# Fitting a nanobody to ATP synthase subunit F

The starting design is a nanobody that rests against the helices and adjoining loops of A-type ATP synthase subunit F from *Methanococcoides burtonii*.

Target sequence: MELAVVGSSEFVTGFRLAGIKKIYEAKSDELESVVTKVLKDSDVGIFVIHEDDFNKLPEILRDTLSESVDPTVVTLGGTGESSNLREKIKQSVGVDLWK

Starting nanobody: EVQLVESGGGLVQPGGSLRLSCAASGFSLSKPYSIHWVRRAPGKGEELVARIFPYIDVTYYADSVKGRFTISADISKNTAYLQMNSLRVEDTAVYYCARDRRFLGPRSGTIDADHWGQGTLVTVSS

Predicted structure:
């Protein structure tokens, strides 16, 4: 089970520095295809996306992500600061995925 | 009113093929729903056979049917299908089509359906 992150350069940088391997830096016109790719990836158990990018998705994909059981979808606001990202994800999903 | 109507069942010899259909009404397969095919044999519980999330074509198959069964959907006909090849006696069951509101990725074998069809009987016998 792996964690995947989709978002802007600024959002994903903290996750990249924290050692997350499945990083998808995506522009607004790439979001739908990248989200679809992540949803088809059987290795991904946690899918992290910034709330601003989530809100840009077509309604059908927003509904899909909101009702997703596997992967577990975590929508985060603000910048992806590495100092507190691990804890925010742990609080959202109930487990620490880095170890 | 949400309805799912299965068809295509019947009697077939081992090694044969059948194609089941699940015609949906009251909702659209273009929406983010999953369609399950679930079977129930006498003396056994329910088994998830296959699932499709038609919007982005994500599929799941039980190990017992991998390589023999193929699930598909035709959104324009609002119908899901289960192509069953190389049928075995142990495939004998009532096959149900069911709808699920949740997205379940390609590794998940769980069921939490909110609507079920009446079922179609498949009998595999020599």
């Amino acid at each position: 089970m792996e964690l995947a992150v989709v978002g802007s350069s600024e959002f994903v940088t903290g996750f990249r520095l924290a050692g997350i391997k499945k990083i998808y830096e995506a522009k607004s016109d790439e979001l739908e295809s990248v989200v679809t790719k992540v949803l088809k990836d059987s290795d991904v158990g946690i899918f992290v996306i910034h709330e601003d990018d989530f809100n840009k998705l077509p309604e059908i994909l927003r509904d899909t992500l909101s009702e997703s059981v596997d992967p577990t979808v975590v929508t985060l606001g603000g910048t992806g600061e590495s100092s507190n990202l691990r804890e925010k994800i742990k609080q959202s999903v109930g487990v620490d995925l880095w170890k | 009113e949400v309805q799912l109507v299965e068809s295509g069942g019947g009697l077939v010899q081992p090694g044969g093929s059948l194609r089941l259909s699940c015609a949906a009404s009251g909702f659209s397969l273009s929406k983010p729903y999953s369609i399950h095919w679930v079977r129930r044999a006498p003396g056994k519980g329910e088994e998830l056979v296959a699932r499709i999330f038609p919007y982005i074509d994500v599929t799941y198959y039980a190990d017992s049917v991998k390589g023999r069964f193929t699930i598909s959907a035709d959104i324009s006909k609002n119908t899901a299908y289960l192509q069953m090849n190389s049928l075995r006696v142990e495939d004998t069951a009532v096959y149900y089509c069911a709808r699920d509101r949740r997205f379940l990725g390609p590794r998940s074998g769980t069921i939490d359906a909110d609507h079920w069809g009446q079922g179609t009987l498949v009998t595999v016998s020599s």

Numbering runs sequentially along each chain, without an antibody scheme. The binder's Pro32 in CDR1 and Phe53, Tyr55, Ile56 and Val58 in CDR2 cover a helical face formed by target Thr36, Leu39, Lys40, Ile60, Leu61 and Thr64. In CDR3, Phe103 nestles among target Leu39, Thr64, Ser68 and Pro71, while Arg101 and Arg107 form salt bridges with target Glu67 and Asp70, respectively.

Every judgment of binding here is computed from the interface of a predicted structure, with nothing measured.

## CDR3 and its neighbors along the target loop

What does Arg102Lys/Leu104Tyr do to the starting design?

Predicted affinity increases greatly. Lys102 keeps the arginine's contact with target Val69 and adds a salt bridge to Glu67, while Tyr104 lies against Val69 as leucine did. The new charge pair is a plausible cause, although the mutations are not tested separately. This variant becomes the incumbent, the best design so far and the base for further mutations.

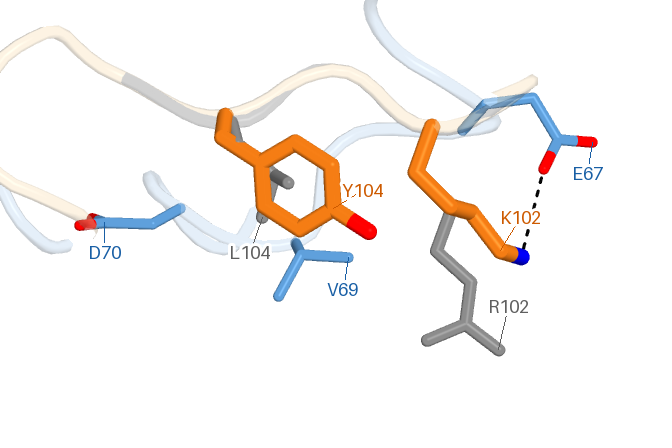
Arg102Lys/Leu104Tyr, with old side chains in gray, new ones in orange, and target Glu67, Val69 and Asp70 in blue. Throughout, dashed lines are the polar contacts of just the one model drawn; a bond that most other predictions lack is treated as absent in the text.

How does Phe53Leu/Phe103Asn/Pro106Gln compare with the incumbent?

It is computed to be unfavorable and is dropped. Leu53 only grazes target Thr64, and the small, polar Asn103 loses both the ring's packing and its backbone hydrogen bonds. The pose shifts, and the binder's Lys102 loses its salt bridge. New hydrogen bonds from Gln106 to target Asp43 and Asp70 apparently cannot compensate.

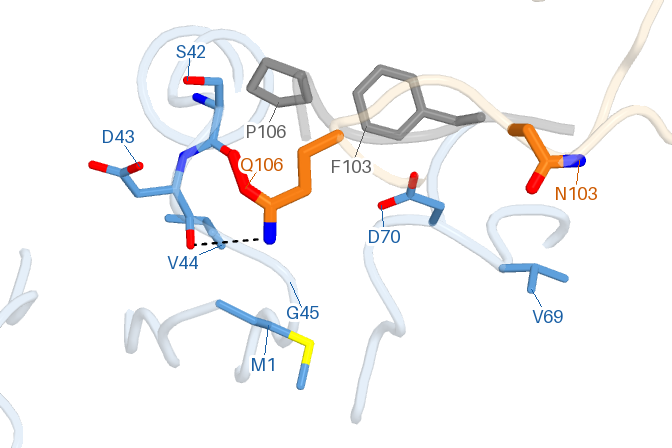
Pro106Gln and Phe103Asn near target Ser42, Asp43, Val69 and Asp70, with the old binder laid onto the new pose.

What follows from Tyr55Phe/Gly105Ser/Ser108His?

Predicted affinity is essentially unchanged, so the incumbent stays. Phe55 covers target Ile60 and Leu61 as tyrosine did, suggesting that the ring suffices for this hydrophobic patch. Ser105 and His108 add hydrogen bonds to target Asp70, but such bonds may gain little when they replace bonds to water.

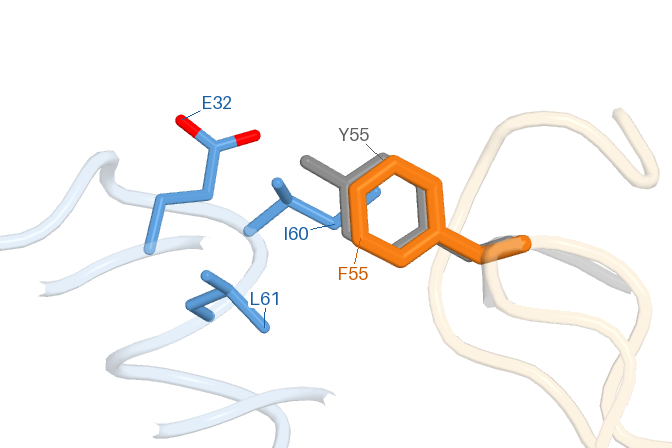
Tyr55Phe beside target Glu32, Ile60 and Leu61.

How does Phe53Asn/Tyr104Leu/Gly109Pro fare?

The variant is predicted to weaken binding greatly. Asn53 loses the ring's contact with target Thr64, and the salt bridge from binder Lys102 disappears. Leu104 still meets target Val69. Position 109 has no lasting target contact before or after, though a rigid proline could distort CDR3.

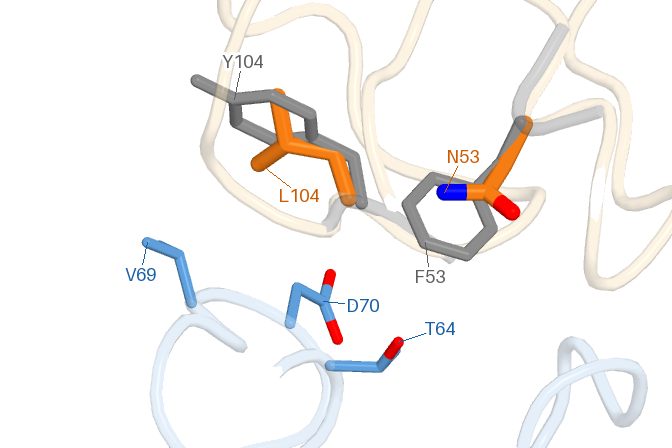
Tyr104Leu and Phe53Asn with target Thr64, Val69 and Asp70.

What happens with Lys102Met/Phe103Tyr/Tyr104Gly?

Predicted affinity decreases sharply. Neutral Met102 cannot form a salt bridge with target Glu67, and Gly104 has no side chain to lay against Val69. Tyr103 gains a hydrogen bond to the backbone of target Leu39 but leaves Pro71. The binder's Arg107 also loses its salt bridge, so several losses probably add up.

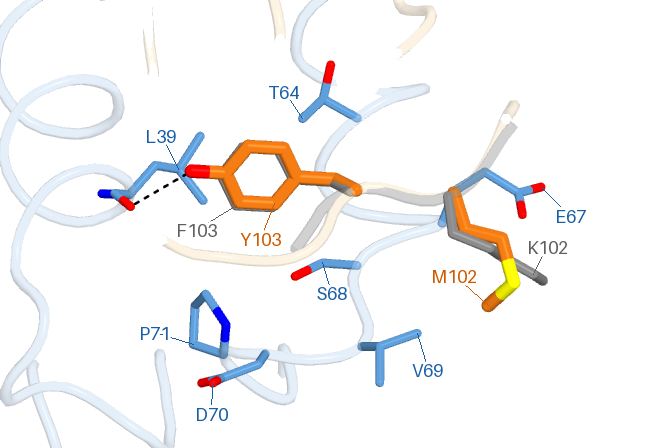
Phe103Tyr and Lys102Met among target Leu39, Thr64, Glu67, Val69 and Pro71.

Where does Ser30Tyr/Phe53Ser/Arg107Tyr leave the design?

This combination is computed to be strongly unfavorable. Ser53 no longer holds target Thr64, and Tyr107 offers target Asp70 a hydrogen bond in place of a salt bridge. The binder's Lys102 loses its charge pair too. Tyr30, like the serine before it, only brushes target Ile60, so its bulk seems to bring little in return.

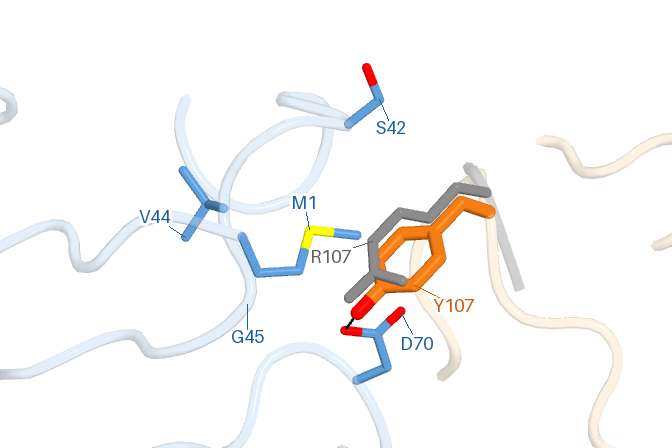
Arg107Tyr near target Met1, Ser42 and Asp70.

## Around target Glu67 and Val69

What is the effect of Arg101Lys/Lys102Ile?

A large decrease in predicted affinity follows. Ile102 retains contact with target Val69 but gives up the salt bridge to Glu67. Lys101 touches that glutamate more than Arg101 did, yet forms no salt bridge. A lysine one position earlier appears to be no substitute.

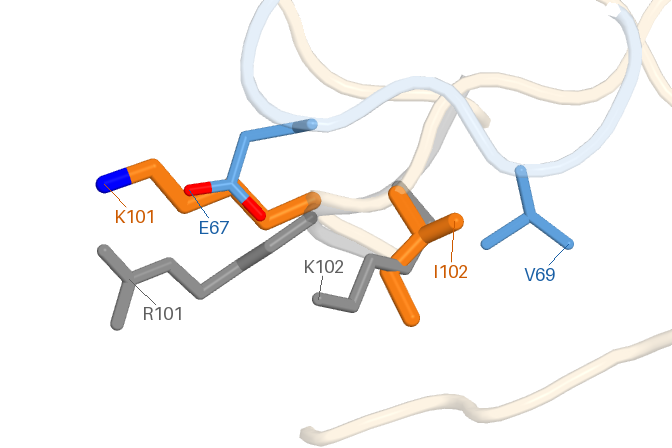
Arg101Lys/Lys102Ile facing target Glu67 and Val69.

How does the incumbent respond to Phe53Tyr/Tyr104Leu/Gly109Ser?

Binding is predicted to stay about the same, and the variant is not kept. Tyr53 lets go of target Thr64, but the binder's Tyr55 now touches and hydrogen-bonds to it, perhaps offsetting this loss and those at binder Ile56. Leu104 preserves contact with target Val69, and Ser109 finds no steady partner. Tyrosine therefore seems dispensable at 104.

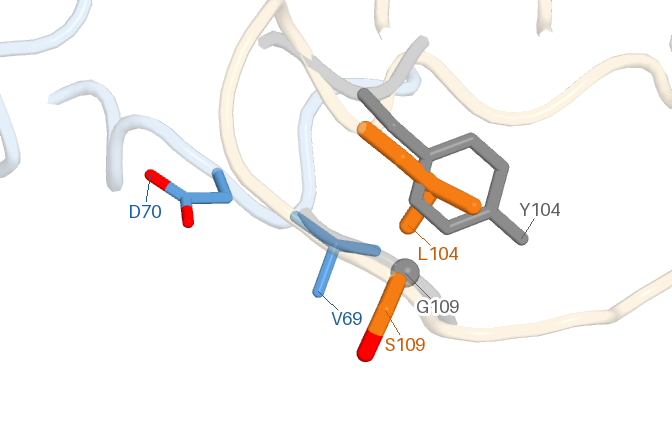
Tyr104Leu and Gly109Ser with target Val69 and Asp70.

What about Arg101Asn/Lys102Met?

The pair is predicted to weaken binding. Asn101 is as marginal at the interface as the arginine was. Met102 lies against both target Glu67 and Val69, as lysine did, but has no charge. This suggests that filling the space is not enough and that the salt bridge itself matters.

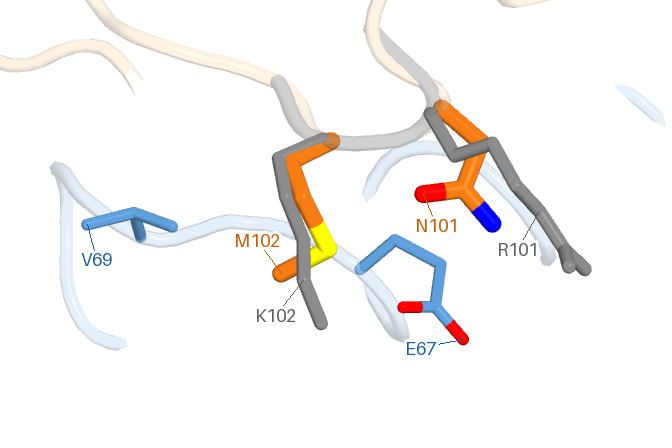
Arg101Asn/Lys102Met beside target Glu67 and Val69.

## CDR1 and CDR2 on the helical face

What comes of Ser30Gly/Lys31Gly/Val58Ala?

The change is computed to be favorable, and this variant becomes the incumbent. Both glycines only skim target Ile60, and Ala58 meets target Lys40 as valine did. Elsewhere, binder Pro32, Ile56 and Pro106 gain contacts with target Asp63, Lys40 and Asp41, respectively. Smaller side chains may let the loops settle, but the mutated residues' own contacts do not explain the gain.

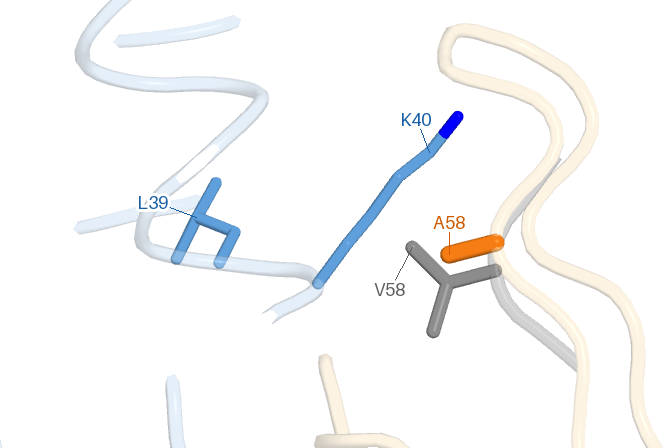
Val58Ala next to target Leu39 and Lys40.

How does Phe53His/Asp100Ser/Ser108Asn compare with this new incumbent?

It is predicted to strengthen binding, and all three mutations are carried forward. His53 keeps a ring against target Thr64 and adds a hydrogen bond, a good match for a partly polar residue. Asn108 adds a hydrogen bond to target Asp70, and binder Tyr55 gains one to target Glu32. Ser100 makes no stable contact, though removing a negative charge may help near an acidic surface. No single mutation can be given the credit.

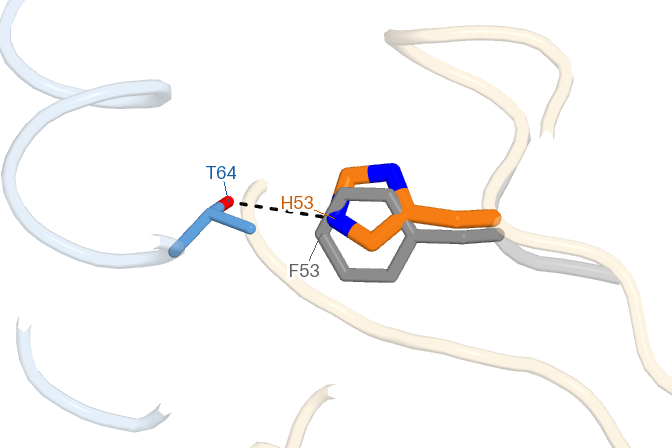
Phe53His against target Thr64.

## Binder position 103 and its surroundings

What does Pro32Phe/Phe103Thr do?

Predicted affinity decreases. Thr103 keeps the backbone hydrogen bonds and adds a bond to the backbone of target Thr64, but no longer reaches Leu39 or Pro71. At binder position 32, phenylalanine trades target Ile60 for Thr64 and Glu67. Lost hydrophobic contact at either site could be responsible.

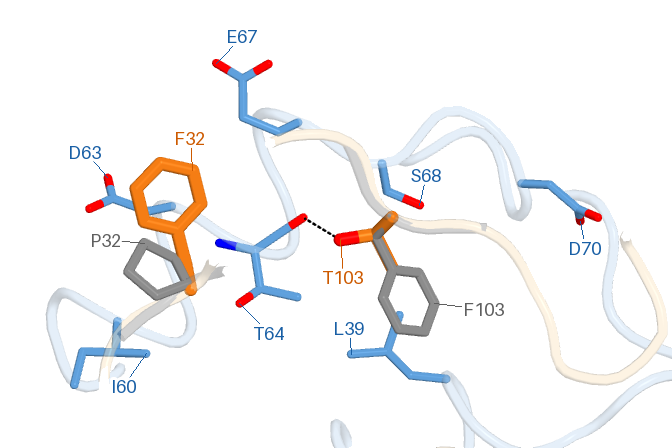
Pro32Phe/Phe103Thr among target Leu39, Ile60, Asp63, Thr64, Glu67 and Ser68.

How does Phe103Tyr/Tyr104Met/Arg107Ser turn out?

It is computed to be roughly neutral, leaving the incumbent in place. Tyr103 preserves the phenylalanine's contacts and hydrogen-bonds to the backbone of target Leu39. Met104 still covers target Val69, while Ser107 largely withdraws from target Ser42. The earlier setback involving Tyr103 may therefore owe more to its companions, Met102 and Gly104.

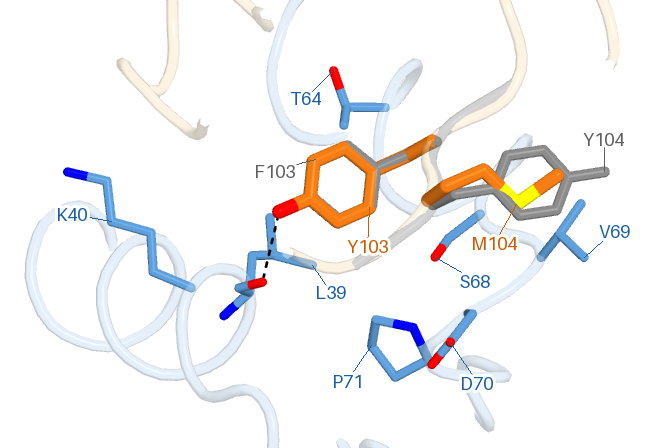
Phe103Tyr and Tyr104Met with target Leu39, Thr64, Val69 and Pro71.

What results from Phe103Asn/Gly105Arg?

Predicted affinity holds about level, and the incumbent is retained. Asn103 loses target Leu39 and Pro71, but this time keeps the backbone pairing and hydrogen-bonds to Ser68. Arg105 adds a salt bridge with target Asp70 and hydrogen bonds to the backbone of Ser42, Asp43 and Val44. These gains plausibly balance the missing ring.

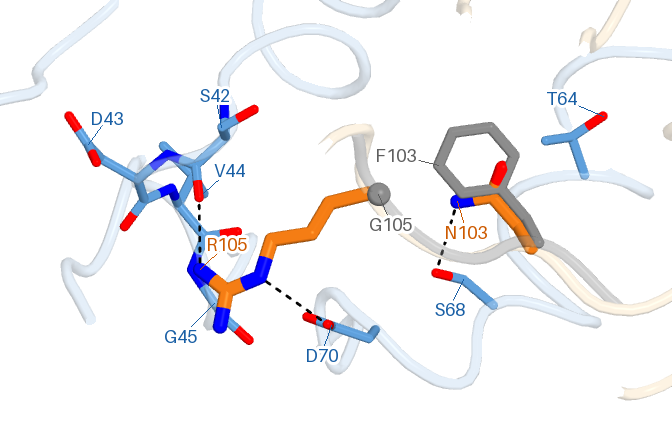
Phe103Asn/Gly105Arg near target Ser42, Asp43, Val44, Ser68 and Asp70.

## The whole interface

The best design carries Ser30Gly/Lys31Gly/Phe53His/Val58Ala/Asp100Ser/Arg102Lys/Leu104Tyr/Ser108Asn. Its interface is modelled with confidence, and its predicted affinity is far above that of the start.

Final nanobody: EVQLVESGGGLVQPGGSLRLSCAASGFSLGGPYSIHWVRRAPGKGEELVARIHPYIDATYYADSVKGRFTISADISKNTAYLQMNSLRVEDTAVYYCARSRKFYGPRNGTIDADHWGQGTLVTVSS

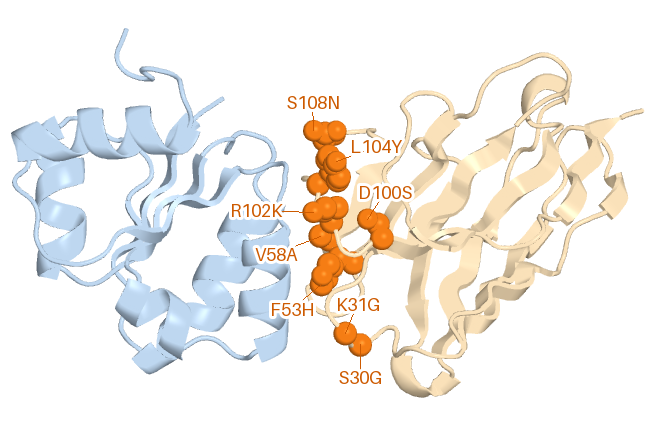
The final complex, with the target in pale blue, the binder in pale orange and side chains that differ from the start as orange spheres.

The predictions favor a CDR3 whose backbone pairs with target Glu67, Val69 and Asp70, with lysine at binder position 102 supplying a salt bridge to Glu67. An aromatic ring suits 103, where it reaches target Leu39 and Pro71, and tyrosine, leucine or methionine at 104 can cover target Val69.

On the helical face, they favor hydrophobic side chains at binder positions 55 and 56 and a ring at 53, where histidine can also hydrogen-bond to target Thor64. Small residues at binder positions 30, 31 and 58 are supported only as a group, as are Ser100 and Asn108 alongside His53.

Although the evidence comes from combined mutations, the predictions argue against an uncharged residue at 102, non-aromatic residues at 53, glycine at 104, and a small polar residue at 103 without compensating contacts. Added hydrogen bonds do not reliably raise predicted affinity, so preserve the hydrophobic packing and the Lys102 salt bridge first.